Side chains at the interface of a nanobody and an NTF2 family protein

The surface this nanobody covers combines a helix, strands bearing hydrophobic and charged side chains, and loops that present a tyrosine and an aspartate. It belongs to a nuclear transport factor 2 (NTF2) family protein from Bacteroidota. All structures and effects described here come from computational prediction, so real binding may differ.

Target sequence: MVKFACKTTCGNAPKKRFLLEFNKAFAEVVIDFMINSVSDNFEWVLVGDKSIQGKENFKAALETMKAYPSKEMILMNIITHGREAAVQGQLLLNDGSRYSFADIYTFTNAKGTEISRLVSHVIKLE

Starting nanobody: QVQLVESGGGLVQAGGSLRLSCVVSGSISSSQHMGWYRQAPGKQRELVAAITSDGDTYYVDSVKGRFTISKDNAKKTVYLQMNSLKPEDTADYFCNLVLDPLSLRFVWGQGTQVTVSS

A model of the two together, with the target as the first chain:
């Protein structure tokens, strides 16, 4: 079970609630929710590394991440504006490694229920 | 520099078994995770099994109960025992070493071909 905390006003807007649930699903690797939350032409950019295009490739990446389970996720900031959003937080894996992340989201529309692009900045902490 | 060399692939009839080996050369941290992936022609590379530095294992559903990942730290070798092989297991099999799991950064071997005939 992943310990989950949000240290900001995570539930005060529909897009923020969606982003909270999306990140929780990422930490728990709830693949069906993740796949249903992205567009057919979804792109996941892992800055400095690779770009993952489309739902099939996204699903394969999530299957890979099941091998490296999370222990704790802390969301620190969720900022939304129009079709865009940013989520900042930290992730602790079961292996003891800790990461800081800042993700930029682009939605297909201003309602913010479907993600078309995710740009992830991930830094391993000591 | 770290290099990974797979071996043990070949042609086998359905229901048969193969044992793949992956020898790691160079200096590695004892905390490194490793895994086996496969890629069929025209398909993308997919996870098969993973083993943590502590020896914990993970398997995708399609191979659970049939495949076993293990390691021998003294020999710097990771194994994949494949039993009850099916034609859909036909693929190039790759060993990897995990640099960064959240960014999906890996070091890959050259691969070894497994062909399962019906």
């Amino acid at each position: 079970m992943v310990k989950f905390a949000c240290k900001t006003t995570c539930g005060n807007a529909p897009k923020k609630r969606f982003l909270l649930e999306f990140n929780k699903a990422f930490a728990e690797v709830v693949i069906d929710f993740m796949i249903n939350s992205v567009s057919d032409n979804f792109e996941w950019v892992l800055v400095g590394d690779k770009s993952i295009q489309g739902k099939e490739n996204f699903k394969a990446a999530l299957e890979t991440m099941k091998a490296y389970p999370s222990k704790e996720m802390i969301l620190m900031n969720i900022i939304t504006h129009g079709r865009e959003a940013a989520v900042q937080g930290q992730l602790l894996l079961n292996d003891g490694s800790r990461y800081s992340f800042a993700d930029i989201y682009t939605f297909t529309n201003a309602k913010g229920t479907e993600i078309s692009r995710l740009v992830s900045h991930v830094i391993k902490l000591e | 520099q770290v290099q990974l060399v797979e071996s043990g692939g070949g042609l086998v009839q359905a229901g048969g078994s193969l044992r793949l080996s992956c020898v790691v050369s160079g200096s590695i941290s004892s905390s490194q995770h490793m895994g086996w992936y496969r890629q069929a022609p025209g398909k993308q590379r997919e996870l098969v099994a993973a083993i943590t530095s502590d020896g914990d294992t993970y398997y995708v559903d399609s191979v659970k109960g049939r495949f076993t990942i293990s390691k021998d730290n003294a020999k710097k070798t990771v194994y994949l025992q494949m039993n009850s092989l099916k034609p859909e297991d036909t693929a190039d099999y790759f060993c990897n070493l995990v640099l960064d799991p959240l960014s999906l950064r890996f070091v890959w071997g050259q691969g070894t071909q497994v062909t399962v005939s019906s």

Numbering runs sequentially along each chain and follows no antibody scheme. Every substitution is made in the binder and judged against the working design, the best sequence so far.

We begin with Leu104→Pro in CDR3. The leucine rests against target Leu46, Lys50, Ala61, Thr64 and Met65, and its backbone hydrogen-bonds to Lys50. The binder bearing proline is predicted to stick far worse than the starting design. No reliable complex emerges, perhaps because proline lacks both the backbone NH and the reach of leucine.

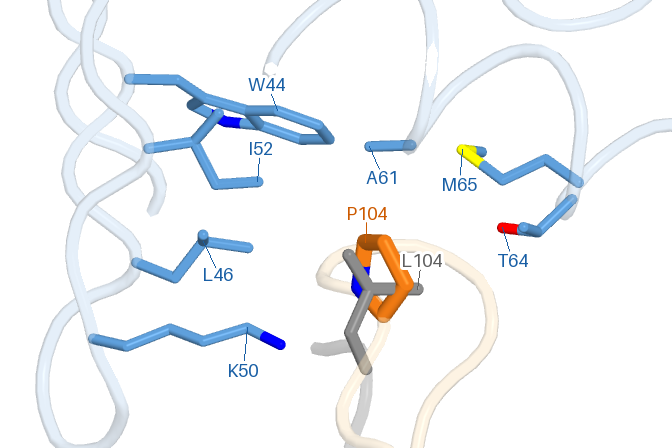
Leu104→Pro near Leu46, Lys50 and Met65, with the old side chain gray, the new one orange and target residues blue. These views use one predicted model apiece and draw its polar contacts as dashes; the description keeps to bonds found in a majority of the models.

Phe106→Tyr alters a CDR3 residue that only grazes target Thr64. With tyrosine installed, the binder is expected to prove about equivalent. The contact remains marginal, so the hydroxyl seems to add little, and phenylalanine stays.

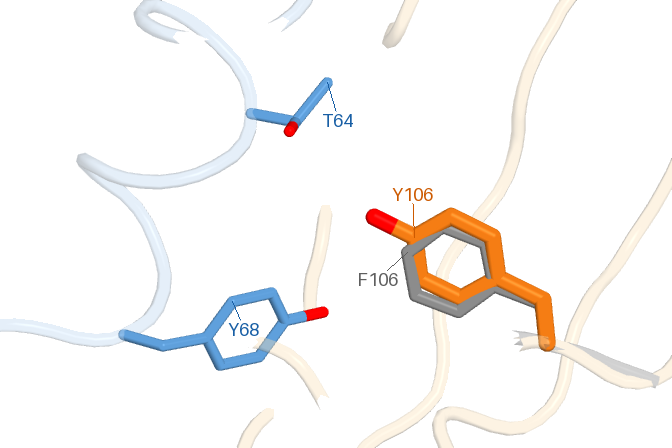
Phe106→Tyr beside target Thr64 and Tyr68.

Leu102→Ile reshapes a CDR3 side chain lying on target Leu91, Tyr99 and Val122. In the modelled complex, this variant binds more favorably and becomes the working design. Isoleucine keeps those partners and adds Leu93, although binder Leu104 loses its packing against Lys50. Branching at the beta carbon probably suits this hydrophobic patch.

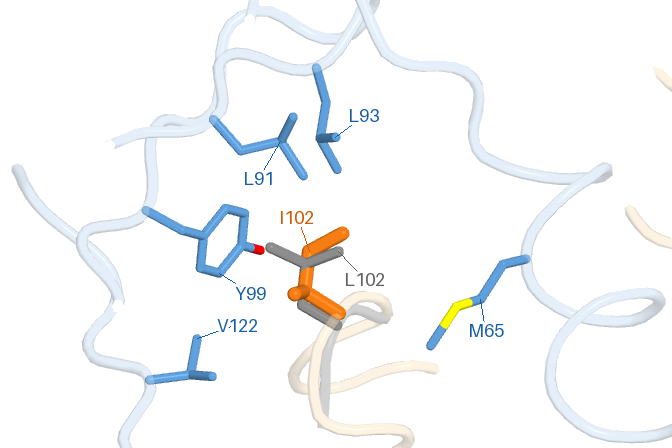
Leu102→Ile among target Leu91, Leu93, Tyr99 and Val122.

Ser53→Lys lengthens a CDR2 residue with no consistent target contact. For binding, the substitution is predicted to be beneficial, and it is carried forward. Lysine reaches target Asp95 and hydrogen-bonds to its backbone. Binder Tyr37, Tyr58 and Asp100 also gain hydrogen bonds to target Thr64, Glu63 and Tyr99, respectively, so the benefit may be spread across the interface.

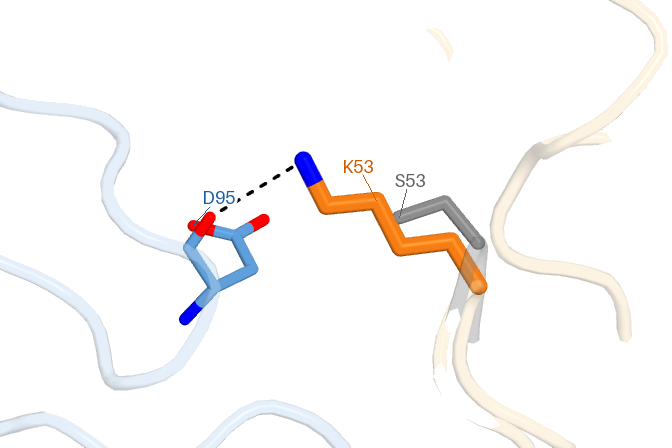
Ser53→Lys beside target Asp95.

Ala50→Ile enlarges a CDR2 residue that brushes target Ala67 and Tyr68. The prediction is that it greatly reduces binding. Isoleucine presses against both, while binder Leu104 loses packing on Lys50. The added bulk may disturb how the nanobody sits on the helix.

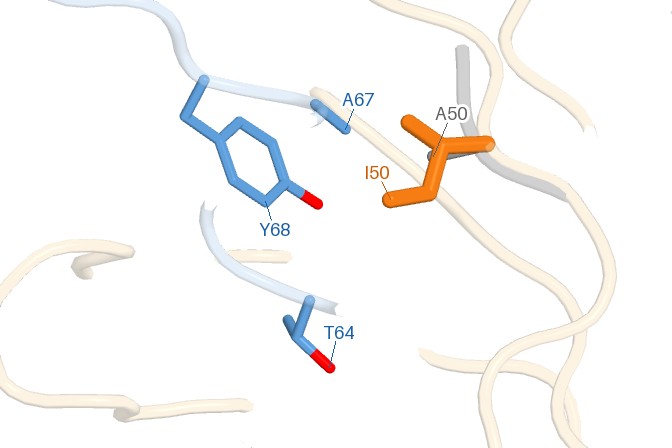
Ala50→Ile facing target Thr64, Ala67 and Tyr68.

Ile102→Val trims the side chain that contacts target Leu91, Leu93 and Tyr99. The expected consequence is roughly preserved binding. Valine touches all three plus Val122, consistent with a patch that likes beta-branched hydrophobic residues. Isoleucine is retained.

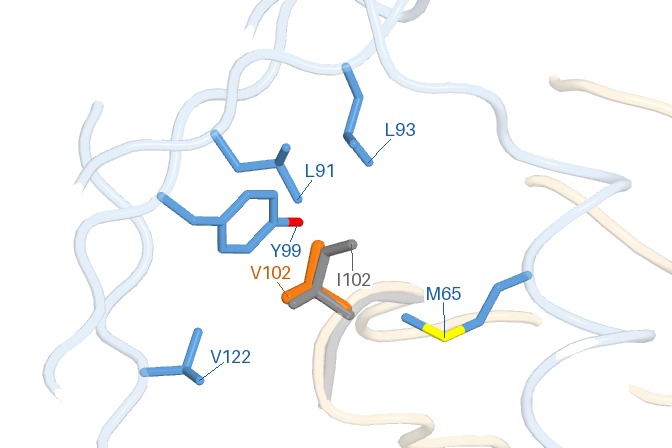
Ile102→Val among target Leu91, Leu93, Tyr99 and Val122.

Phe106→Met returns to the ring that skims target Thr64. The binder bearing methionine is predicted to stick about as well as the working design. Methionine is just as peripheral, suggesting a tolerant position, although binder Lys53 loses its hydrogen bond to Asp95. Phenylalanine remains.

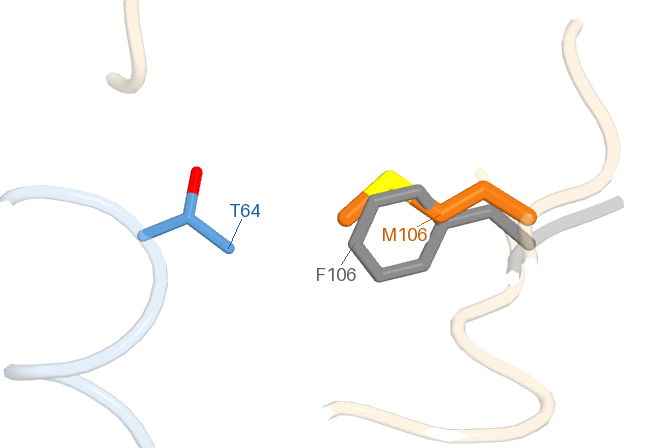
Phe106→Met beside target Thr64.

Ile102→Glu puts a charge where isoleucine meets target Leu91, Leu93 and Tyr99. With glutamate installed, the binder is expected to prove far inferior. It touches the same three residues, but burying a carboxylate among them probably costs favorable interactions with water. Matching contacts need not mean matching chemistry.

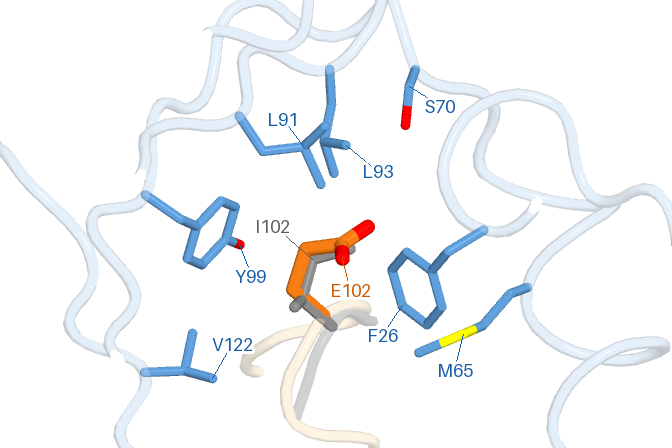
Ile102→Glu among target Leu91, Leu93 and Tyr99.

Asp100→Thr changes a CDR3 residue that lies against target Tyr99 and hydrogen-bonds to it. In the modelled complex, the variant binds much less favorably. Threonine keeps the packing but loses the bond, and the bonds from binder Tyr37 and Tyr58 disappear as CDR3 contacts shift. The carboxylate may help hold the loop in register.

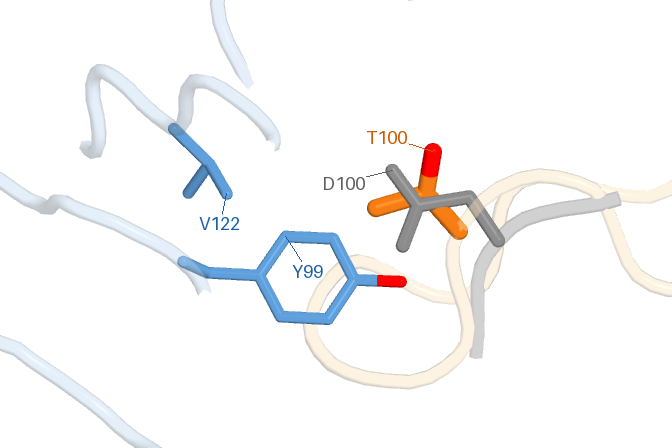
Asp100→Thr near target Tyr99 and Val122.

Met34→Ala shortens a CDR1 residue that scarcely meets target Tyr68. For binding, this is predicted to be about neutral. Alanine is equally remote, so the side chain probably contributes little to the interface. Methionine is kept.

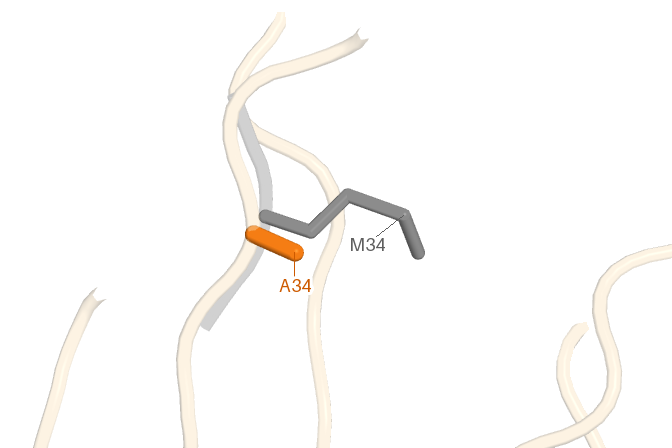
Met34→Ala, with no target residue close enough to be drawn.

Tyr58→Asp replaces a CDR2 ring that lies on target Lys66 and Ala67 and hydrogen-bonds to Glu63. The prediction is that it sharply reduces binding. The variant cannot be placed on the target with confidence. Aspartate presumably gives up the ring's packing while bringing negative charge near Glu63.

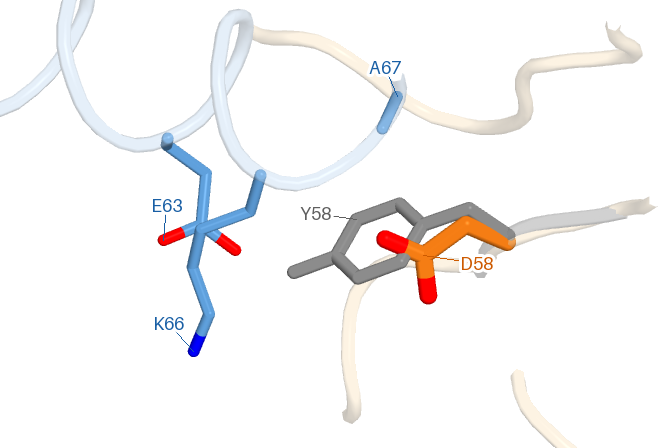
Tyr58→Asp laid onto the earlier design's pose, near target Glu63, Lys66 and Ala67.

Tyr58→Trp offers a larger ring in place of the tyrosine that meets target Glu63, Lys66 and Ala67. The expected consequence is greatly weakened binding. Tryptophan still covers Lys66 and Ala67, but the bond to Glu63 goes, as does binder Tyr37's bond to Thr64. Tyrosine's size and hydroxyl both seem to matter.

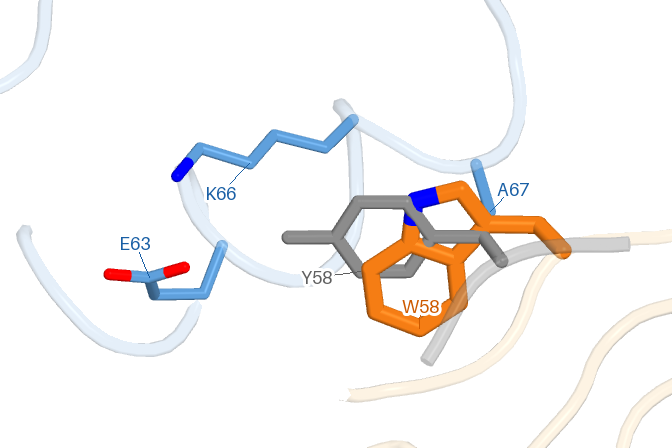
Tyr58→Trp near target Glu63, Lys66 and Ala67.

Leu104→Val shortens the residue now nestled among target Leu46, Lys50, Ala61 and Met65. The binder bearing valine is predicted to stick far worse than the working design. No dependable binding arrangement is found. Valine has a backbone NH, so its failure, like proline's, may reflect too little reach into the pocket.

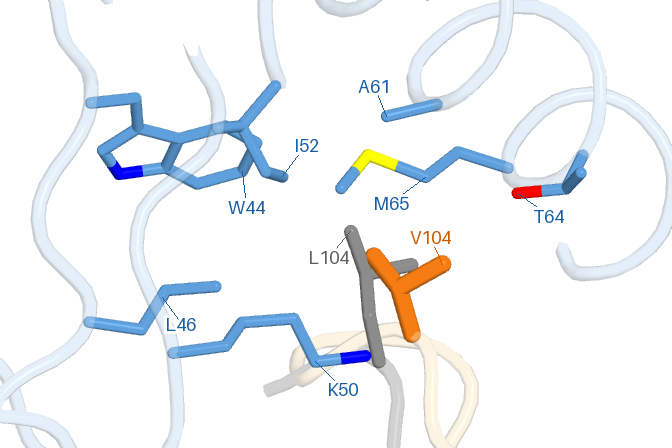
Leu104→Val among target Leu46, Lys50, Ala61 and Met65.

Arg105→Asn alters the CDR3 residue that forms a salt bridge with target Asp49. With asparagine installed, the binder is expected to prove about equivalent. Asparagine hardly reaches Asp49, while binder Phe106 settles onto Thr64. The bridge may be worth little because water competes for both charges. Arginine stays.

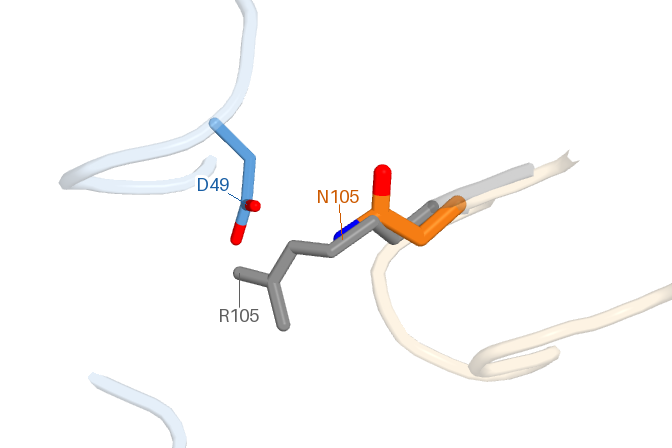
Arg105→Asn beside target Asp49.

Ser103→Asp changes a CDR3 residue in glancing contact with target Leu46, Asp49, Lys50 and Val122. In the modelled complex, the variant binds less favorably. Its backbone gains a hydrogen bond to Lys50, but neighboring binder Leu104 trades packing on Leu46 and Lys50 for Thr64. Repulsion from Asp49 may be nudging the loop.

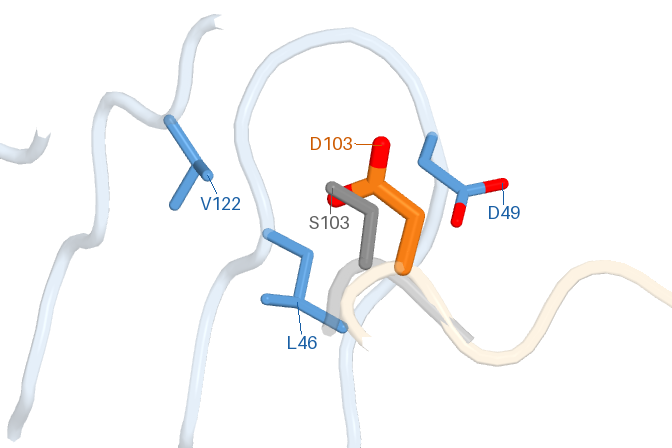
Ser103→Asp near target Leu46, Asp49 and Val122.

Leu104→Phe enlarges the side chain held by target Leu46, Lys50, Ala61 and Met65. For binding, it is predicted to be about neutral. Phenylalanine keeps these contacts and the backbone bond, and adds Trp44, Ile52 and Thr64. The pocket apparently accepts a ring without rewarding it, and leucine is retained.

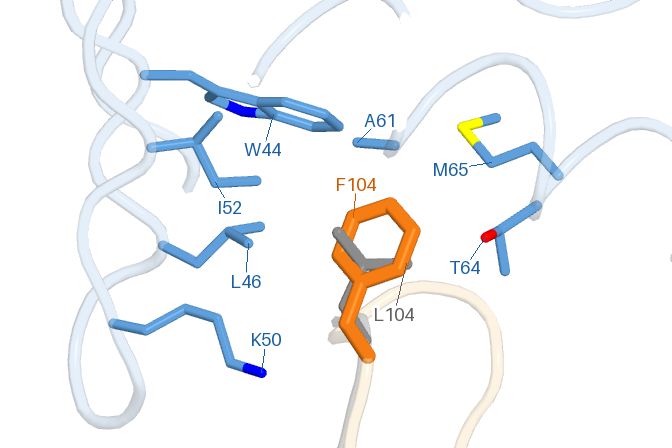
Leu104→Phe among target Trp44, Leu46, Ile52 and Met65.

Ala50→Gly removes the methyl group that lightly touches target Ala67 and Tyr68. The prediction is that it greatly reduces binding. No trustworthy complex results, which such faint contacts do not explain. Glycine may loosen the binder's backbone; with isoleucine also disfavored, the position seems to need a small side chain.

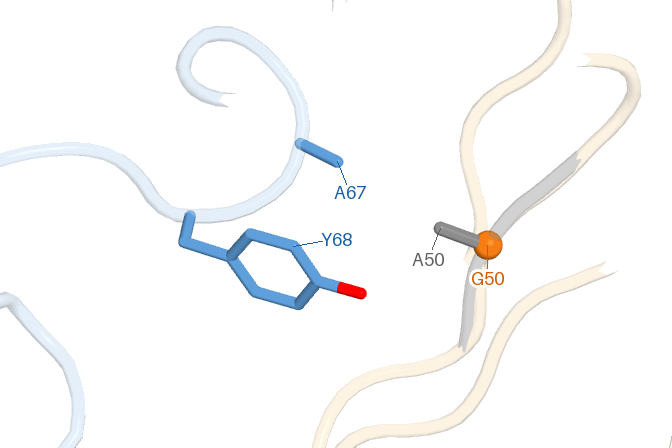
Ala50→Gly laid onto the earlier design's pose, near target Ala67 and Tyr68.

Ser103→Arg extends the serine that skirts target Leu46, Asp49, Lys50 and Val122. The expected consequence is strengthened binding, and this variant becomes the working design. Arginine lies against Val122, and binder Thr52 and Phe106 gain packing on target Tyr68 and Thr64, though Lys53 loses its bond to Asp95. A long, positive side chain may suit the neighborhood of Asp49 better than aspartate does, although no new salt bridge appears.

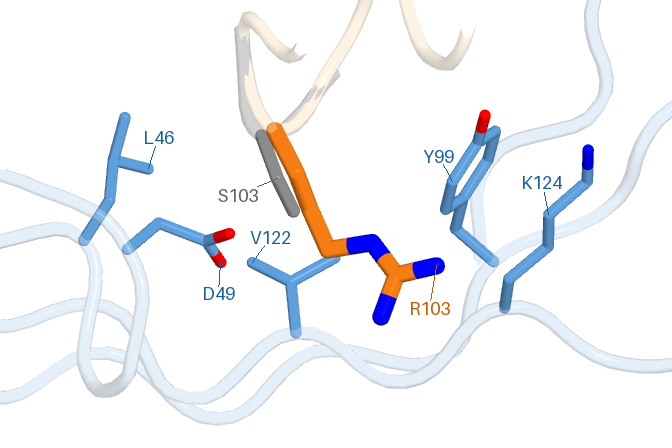
Ser103→Arg near target Asp49, Tyr99, Val122 and Lys124.

The best design overall carries Ser53→Lys/Leu102→Ile/Ser103→Arg. It is predicted to bind far better than the starting nanobody, and its interface is modelled with confidence.

Final nanobody: QVQLVESGGGLVQAGGSLRLSCVVSGSISSSQHMGWYRQAPGKQRELVAAITKDGDTYYVDSVKGRFTISKDNAKKTVYLQMNSLKPEDTADYFCNLVLDPIRLRFVWGQGTQVTVSS

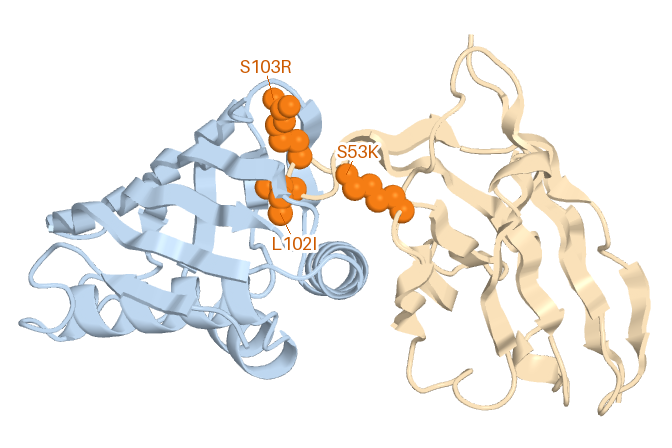
The final complex, with the target pale blue, the binder pale orange and side chains that differ from the start as orange spheres.

The predictions favor a binder whose CDR3 fills two hydrophobic sites. Position 104 needs a large nonpolar side chain, leucine or phenylalanine, between target Leu46 and Met65, with a backbone bond to Lys50. Position 102 prefers isoleucine or valine against target Leu91, Leu93 and Tyr99. Around these, the predictions favor binder Asp100 bonding to target Tyr99, Tyr58 over target Lys66 and Ala67, and alanine at 50. Arginine at 103 and lysine at 53 are also favored, although the lysine's direct contact does not persist in the final model. Binder positions 34, 105 and 106 tolerate the changes tried.

The predictions argue against proline or valine at 104, negative charge at 58, 102 or 103, tryptophan at 58, threonine at 100, and either glycine or isoleucine at 50.